# Antibody substitutions against an IS110 family transposase

The target was an IS110 family transposase from Lactobacillales, possibly a single domain of it.

Target (residues written without a prefix): MRVVFGIDVSKVSSEVAILVNGEKVHNYTMSNDAIGFARLLGDLKTVHKPEIIFEATGVYSRRLQSFLDEHG

Starting Fv (H: heavy, L: light, each numbered sequentially): VH: EVQLVESGGGLVQPGGSLRLSCAASGFTFSEYNMSWVRQAPGKGLEWVSVIEVSGSTNYADSVKGRFTISRHNSKNTLYLQMNSLRAEDTAVYYCARIDLALDVWGQGTTVTVSS VL: DIVMTQSPSFLSASVGDRVTITCRASQGVSSAFLAWYQQKPGKAPKLLIYAAKMLESGVPSRFSGSGSGTEFTLTISSLQPEDFATYYCQQTNSGLPQTFGQGTKLEIK

Predicted complex (target, then binder):
């Protein structure tokens, strides 16, 4: 089983899509702040070896990348 | 091939303690979140506890403060320490592996709390 | 915290029937973390559906899942003799209580 989090990062929010074996099973919008990042982290922790693919938009993706790096 | 085997169930008096074990094989145990689920005689499934790869834990309100989930990754073993046992804790206890869902289950071990 | 309520709790049906079981969550649940299990007497539960709609390996295609938010459905399109069992839904996100529904017992009519 392969679980991928596709993250499209914007200035104040990000769109998260969860794909299982290539099929999108869920999507949501998260705020680019501690509350939104905590939700994403909780989802990631539930999944065995999740893959994260996000569109880097320079400065906007930096905060998210730093949060994910800090938490593994 | 992928297997979970519970042990440590038995008869215990109210207020007593018991430690359940779950031996894992056929997969890399340290990479998976693990769960305990119980089922009282003739009743439905009740989630008891989860332990994450990080070591973070969570518990059902009915057992919080009395039960402790733990794991020993080098021994491929999940544990449930049960203290201050009550009659309503009487159940078959299953351990399960988590990968989006509880995809692998053990056969269960029976705990009976009775005078 | 999250209460998962199944309907019906009990269902009597005939071989060949289309059966629908509903799971309602007291608050929104990510579809990625909604699962369905089958349990026969004296056996451990068996995963049927994960991520609300994905069939576990070896599960017959007559089983299907759907739903999002607070309402999810398990459907058996043409009931077979081996499908008489108890069915459970579960919220599986480990950052939340991983509660089960109370179960739906499916019996032969």
């Amino acid at each position: 089983m392969r679980v991928v989090f596709g993250i499209d990062v914007s200035k104040v929010s990000s769109e998260v899509a969860i794909l299982v074996n290539g099929e999108k099973v869920h999507n949501y919008t998260m705020s680019n702040d501690a509350i939104g990042f905590a939700r994403l982290l909780g989802d990631l922790k539930t999944v065995h070896k999740p893959e994260i693919i996000f569109e880097a938009t320079g400065v906007y993706s930096r905060r998210l990348q730093s949060f994910l790096d800090e938490h593994g | 091939e992928v297997q979970l085997v519970e042990s440590g169930g038995g008869l215990v008096q109210p207020g007593g303690s018991l430690r359940l074990s779950c031996a894992a094989s056929g997969f890399t145990f340290s990479e998976y979140n693990m769960s305990w689920v119980r089922q009282a005689p003739g009743k439905g499934l009740e989630w008891v506890s989860v332990i994450e790869v990080s070591g973070s834990t969570n518990y059902a309100d009915s057992v919080k403060g009395r039960f402790t989930i733990s794991r020993h990754n080098s021994k491929n073993t999940l544990y449930l320490q049960m203290n201050s046992l009550r009659a309503e804790d009487t159940a078959v206890y299953y351990c399960a592996r988590i990968d989006l869902a509880l995809d692998v289950w053990g056969q269960g071990t029976t705990v009976t709390v009775s005078s | 915290d999250i209460v998962m309520t199944q309907s019906p709790s009990f269902l009597s049906a005939s071989v060949g029937d289309r059966v629908t079981i509903t799971c309602r969550a007291s608050q929104g649940v990510s579809s990625a973390f909604l699962a369905w299990y089958q349990q026969k007497p004296g056996k451990a539960p068996k995963l049927l559906i994960y991520a609300a709609k994905m069939l576990e390996s070896g599960v017959p295609s007559r089983f299907s899942g759907s739903g999002s938010g607070t309402e999810f459905t398990l459907t058996i399109s043409s009931l077979q003799p081996e499908d008489f069992a108890t069915y459970y839904c579960q919220q599986t996100n480990s950052g939340l209580p991983q509660t089960f529904g109370q179960g739906t017992k499916l019996e032969i009519k």

Every structure and outcome here was computed, and no binding was measured.

## 1. H:Glu52Thr

H:Glu52, in CDR-H2, rested against Lys45 on the target's helix. With threonine there, the mutant performed about like the starting design in silico and was not kept. Threonine found no steady partner, so the Lys45 contact seemed dispensable.

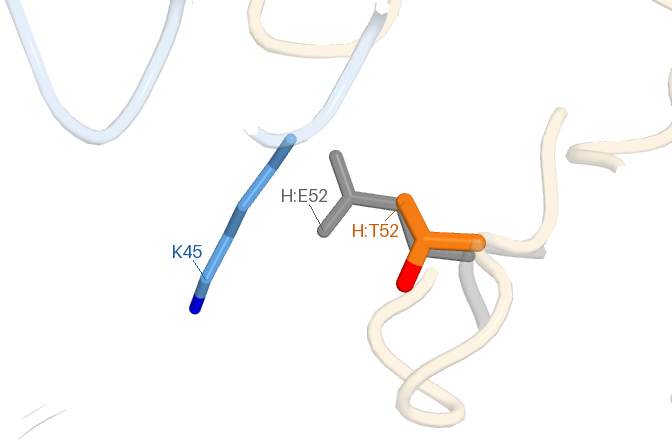
H:Glu52Thr beside Lys45, with the old side chain gray, the new one orange and target residues blue. These views use one predicted model apiece and draw its polar contacts as dashes; the text counts only contacts that most of the models share.

## 2. H:Leu100Gln/L:Ala51Tyr

H:Leu100 in CDR-H3 contacted Met1, Val3 and Val20, while L:Ala51 in CDR-L2 touched Val25. The mutant underperformed the start in silico and could not be placed reliably on the target. A polar amide among greasy residues or a ring in an alanine-sized space could each have been responsible.

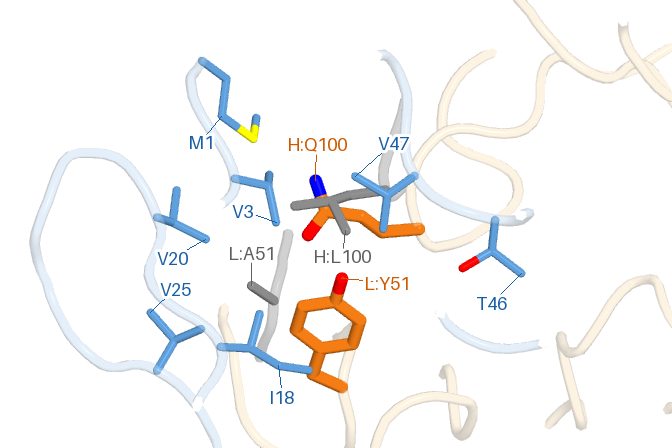
H:Leu100Gln/L:Ala51Tyr with Met1, Val3, Val20 and Val25.

## 3. H:Glu31Lys/L:Ser31Val

In CDR-H1, H:Glu31 hydrogen-bonded to His48 and formed a salt bridge with Lys49. L:Ser31, in CDR-L1, lay against His26. These substitutions were expected to reduce affinity, and the binding mode became uncertain. Placing a positive charge beside Lys49 was a plausible cause, though the valine may have contributed.

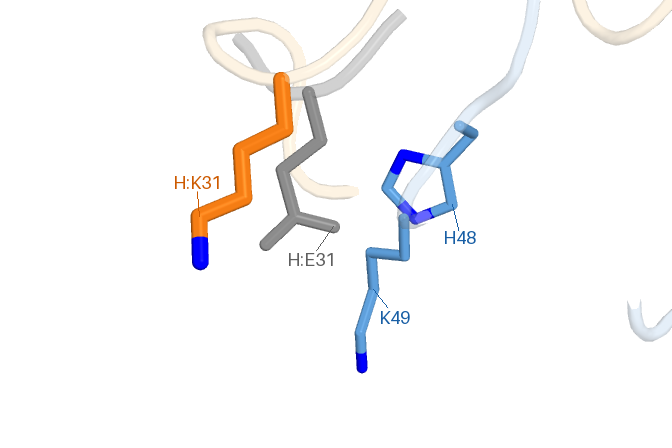
H:Glu31Lys with His48 and Lys49.

## 4. L:Asn93Tyr

L:Asn93 in CDR-L3 made a hydrogen bond to Asp43. The tyrosine mutant outperformed the start in silico and became the best design so far. Its ring lay over Gly42 and Asp43, while H:Tyr32 lost its hydrogen bond to His48. Glycine leaves a helix surface open, and covering it may have been worth more than the polar bonds.

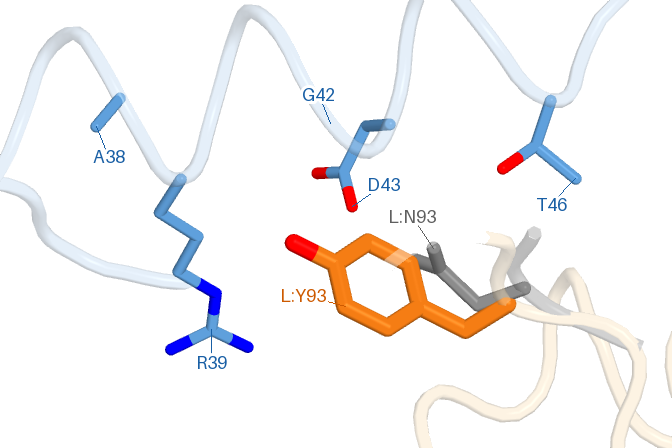
L:Asn93Tyr near Gly42 and Asp43.

## 5. L:Met54Tyr

L:Met54 in CDR-L2 sat against Val20 and Val25 on the target's strands. A large drop in affinity was predicted for tyrosine, and no dependable pose emerged. Flexible methionine could probably adapt to this surface where a rigid ring could not.

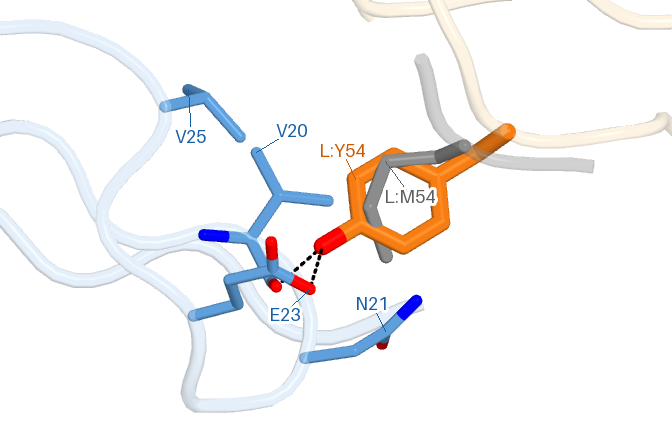
L:Met54Tyr with Val20, Asn21, Glu23 and Val25.

## 6. L:Ser31Arg/L:Phe33Gly

L:Ser31 only grazed Val25 and His26, whereas L:Phe33 covered Asp43, Thr46 and Val47. This CDR-L1 mutant underperformed the best design so far in silico, with no trustworthy complex. Removing the ring likely left a gap, but the arginine's effect could not be separated.

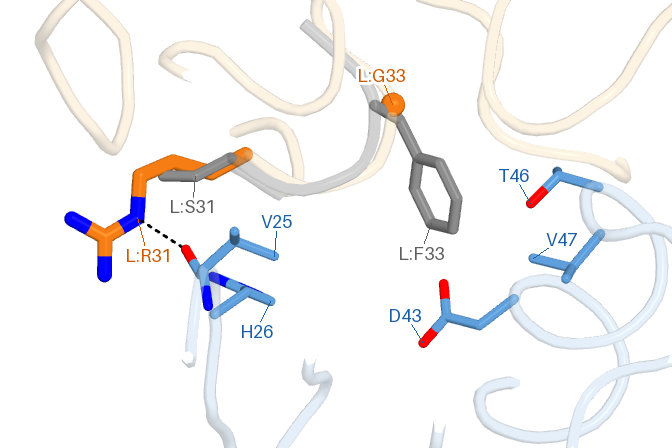
L:Ser31Arg/L:Phe33Gly with Val25, His26, Asp43, Thr46 and Val47.

## 7. H:Ile98Gln

H:Ile98 in CDR-H3 just brushed Thr46. Predicted affinity held about level with glutamine, which was not adopted. The contact remained marginal, suggesting that the position did not strictly need a hydrophobic residue.

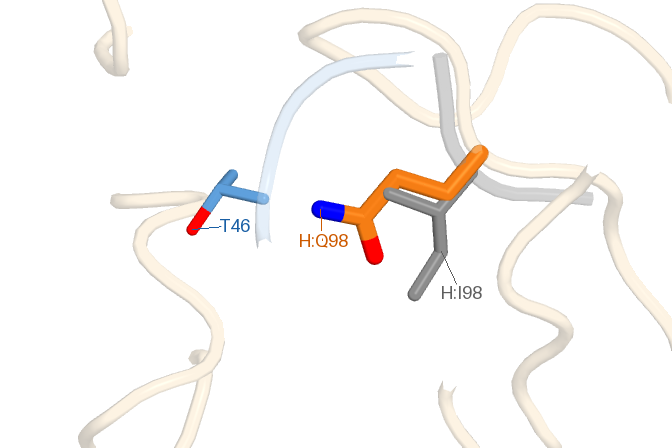
H:Ile98Gln near Thr46.

## 8. H:Asp99Tyr/L:Ser31Asn

H:Asp99 in CDR-H3 touched Met1, and L:Ser31 skimmed Val25 and His26. In silico the mutant roughly matched the best design so far, which stayed in place. The tyrosine contacted Met1 and His48 and hydrogen-bonded to the Met1 backbone. The asparagine bonded to the Val25 backbone and leaned on His26. These bonds may only have replaced ones to water.

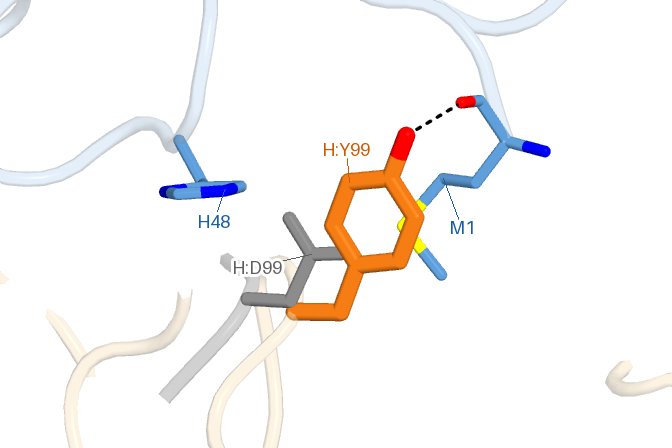
H:Asp99Tyr with Met1 and His48.

## 9. H:Leu100Gly/L:Ser94Val

H:Leu100 occupied the Met1, Val3 and Val20 patch, and L:Ser94 in CDR-L3 hydrogen-bonded to Thr46 through both backbone and side chain. The pair was expected to enhance affinity and was carried forward.

H:Gly100 formed a backbone-to-backbone hydrogen bond with Thr46. L:Val94 kept its backbone bond and nestled against Lys45 and Thr46. H:Asp99 moved from Met1 to His48, bonding to its backbone, and H:Tyr32 regained its His48 bond. Shedding the leucine may have let CDR-H3 settle closer, although either substitution could have driven the gain.

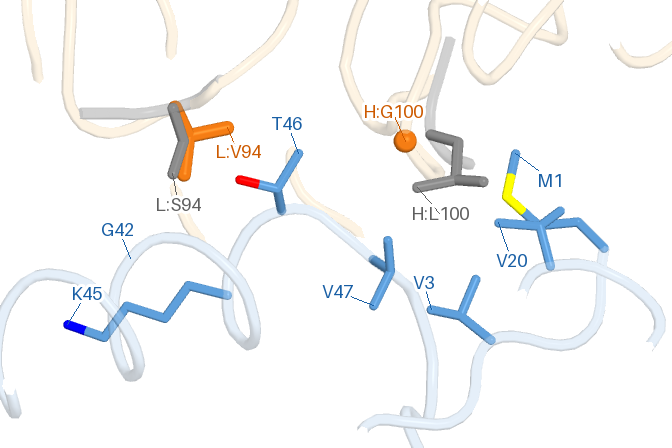
H:Leu100Gly/L:Ser94Val with Met1, Val3, Val20, Lys45 and Thr46.

## 10. L:Ser30Glu

L:Ser30 in CDR-L1 rested on His26. Glutamate left the expected affinity essentially unchanged and was set aside. It kept that contact and formed a salt bridge with Arg39, but also came close to Asp43. Attraction and repulsion may have cancelled.

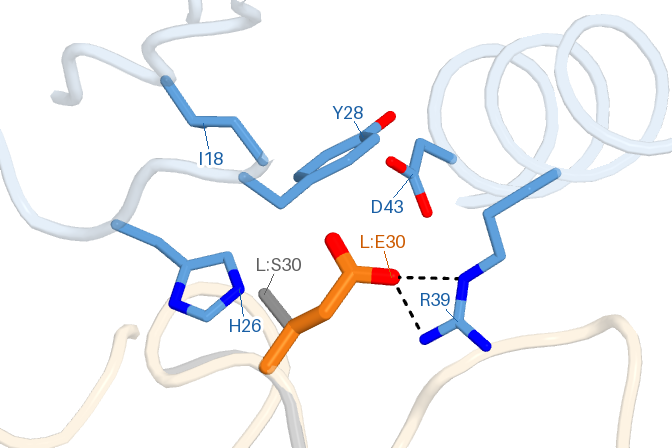
L:Ser30Glu with His26, Arg39 and Asp43.

## 11. L:Tyr93Leu

L:Tyr93 lay across Gly42 and Asp43. The leucine mutant ran about even in silico, so tyrosine stayed. Leucine made only light contact with Gly42, Asp43 and Thr46, which suggested that some largely nonpolar bulk sufficed, aromatic or not.

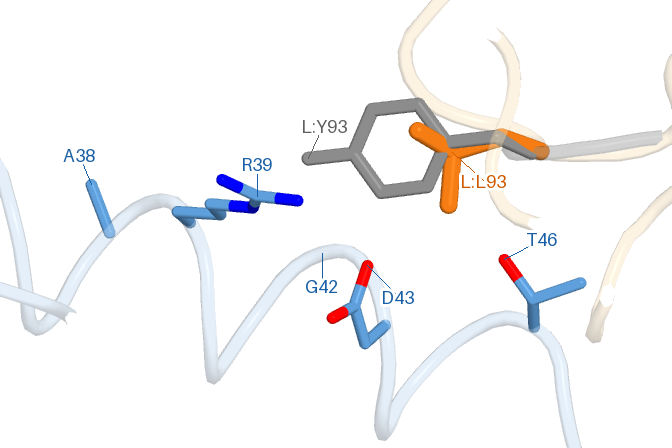
L:Tyr93Leu near Gly42, Asp43 and Thr46.

## 12. H:Val53Pro

H:Val53 in CDR-H2 had no consistent contact with the target. Proline outperformed it in silico, giving a new best design so far. The proline was equally out of reach, so contacts did not explain the gain. It may have stiffened the loop in a useful shape.

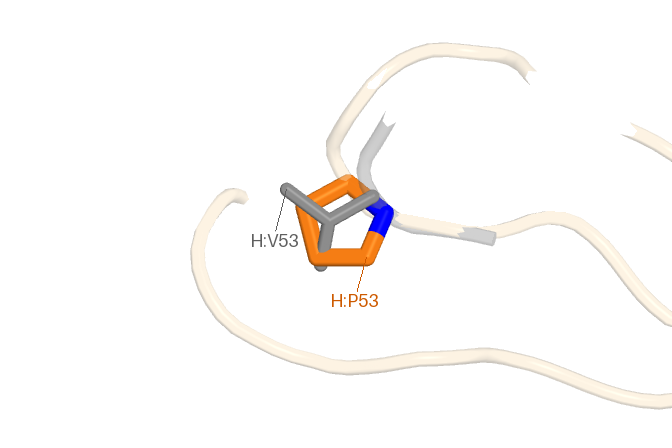
H:Val53Pro, with no target residue close enough to draw.

## 13. L:Ala51Trp/L:Met54Val

L:Ala51 touched Val20 and Val25, and L:Met54 touched Val20 and Asn21. The mutant was expected to reduce affinity sharply, and its pose was unresolved. Tryptophan may have crowded the strands, or valine may have lacked methionine's reach.

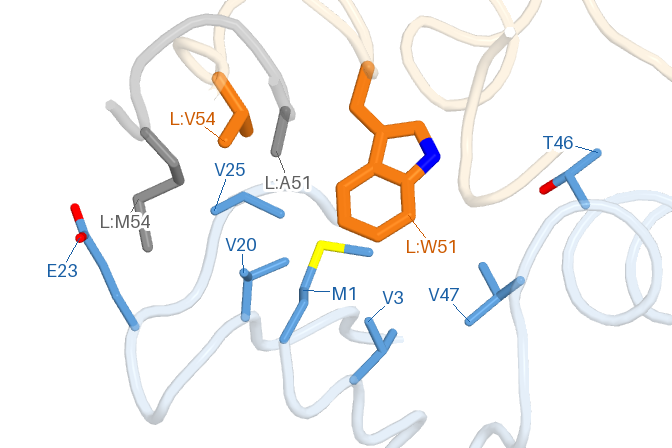
L:Ala51Trp/L:Met54Val with Val20, Glu23 and Val25.

## 14. L:Lys53Ser/L:Val94Ser

L:Lys53 in CDR-L2 formed a salt bridge with Glu23, while L:Val94 sat against Lys45 and Thr46. Together the serines underperformed the best design so far in silico. L:Ser53 had no lasting contact. L:Ser94 hydrogen-bonded to Thr46 and the Gly42 backbone but no longer covered Lys45. Both the lost charge pair and the lost nonpolar contact could have mattered.

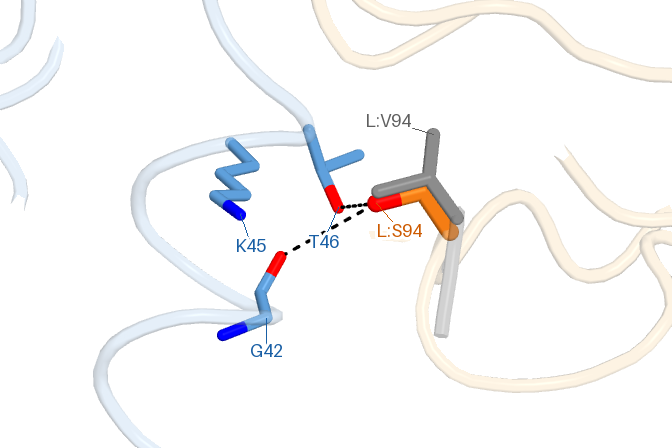
L:Val94Ser with Gly42, Lys45 and Thr46.

## 15. H:Gly100Leu/L:Ala32Val

H:Gly100 made its backbone bond to Thr46, and L:Ala32 in CDR-L1 touched Ile18. Lower affinity was predicted for this mutant. Leucine returned to Met1, Val3 and Val20 and reached Val47, while valine contacted Ile18 and Val25. However, the Thr46 bond disappeared and H:Asp99 let go of His48. The added bulk at one or both sites may have held the binder away from these backbone partners.

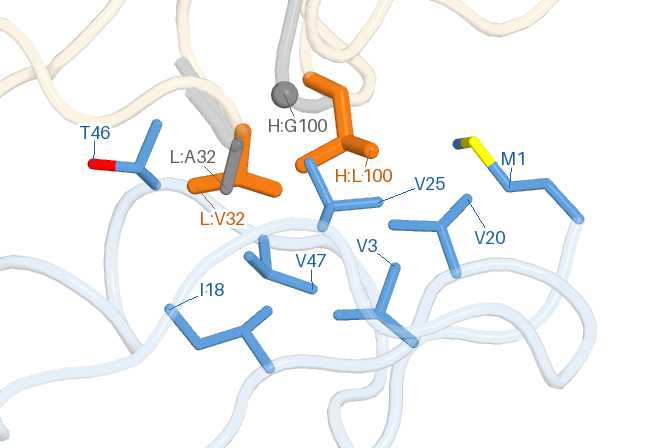
H:Gly100Leu/L:Ala32Val with Met1, Val3, Ile18, Val20, Val25, Thr46 and Val47.

## 16. H:Ile98Leu

H:Ile98 still made only glancing contact with Thr46. Leucine was expected to enhance affinity and was retained. It touched Thr46 just as lightly, leaving no explanation at the interface. Since glutamine had been neutral on an earlier background, leucine's particular fit within the antibody was one possibility.

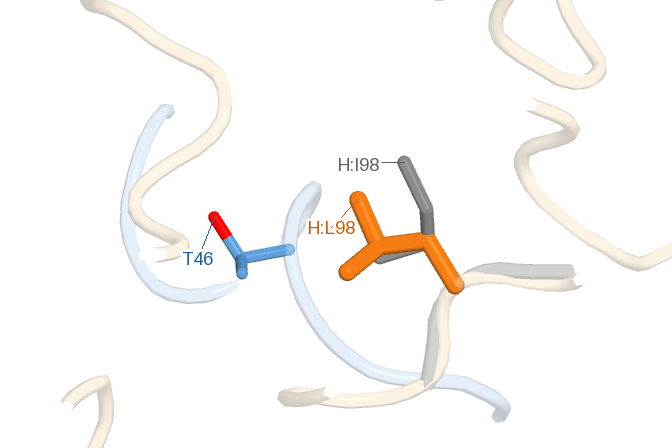
H:Ile98Leu near Thr46.

## 17. L:Val94Thr

L:Val94 contacted Lys45 and Thr46, with a backbone bond to the latter. Threonine underperformed it in silico. It kept the Thr46 interactions and added a side-chain hydrogen bond, but lost Lys45. Because the two residues are nearly the same shape, this suggested that a methyl against the lysine served better than a hydroxyl.

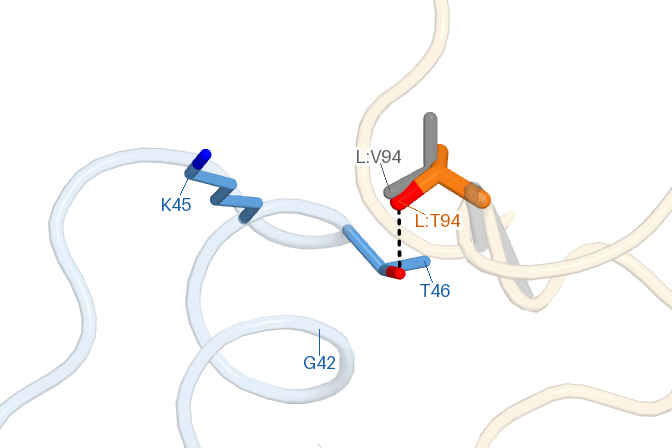
L:Val94Thr with Gly42, Lys45 and Thr46.

## What the predictions favored

Mutant 16 was the best overall, carrying H:Val53Pro/H:Ile98Leu/H:Leu100Gly/L:Asn93Tyr/L:Ser94Val. It far outperformed the start in silico, with a moderately confident interface.

Final design: VH: EVQLVESGGGLVQPGGSLRLSCAASGFTFSEYNMSWVRQAPGKGLEWVSVIEPSGSTNYADSVKGRFTISRHNSKNTLYLQMNSLRAEDTAVYYCARLDGALDVWGQGTTVTVSS VL: DIVMTQSPSFLSASVGDRVTITCRASQGVSSAFLAWYQQKPGKAPKLLIYAAKMLESGVPSRFSGSGSGTEFTLTISSLQPEDFATYYCQQTYVGLPQTFGQGTKLEIK

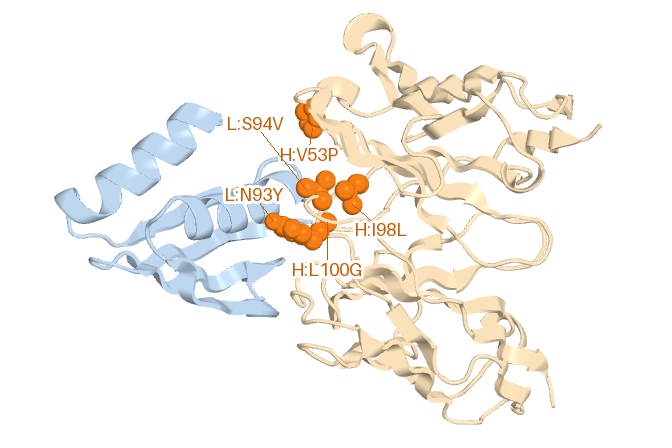
The final complex, with the target pale blue, the binder pale orange and side chains that differ from the start as orange spheres.

Along the helix from Gly42 to Thr46, the predictions favored largely nonpolar cover: tyrosine or leucine at L:93, valine at L:94, and the original L:Phe33. Thr46 also accepted backbone hydrogen bonding from L:Val94 and H:Gly100, although that glycine was never tested alone.

The neighboring loop took polar partners, with H:Glu31, H:Tyr32 and H:Asp99 bonding to His48 and H:Glu31 pairing with Lys49. On the strands, the favored designs kept small L:Ala32 and L:Ala51, flexible L:Met54, and L:Lys53 opposite Glu23. Proline at H:53 and leucine at H:98 helped without new contacts.

The predictions argued against tyrosine at L:54 and a hydroxyl at L:94. Less certainly, because they came in pairs, they disfavored large rings at L:51, removing L:Phe33 and disrupting the Lys49 or Glu23 salt bridges. Extra hydrogen bonds or salt bridges alone did not reliably improve predicted affinity.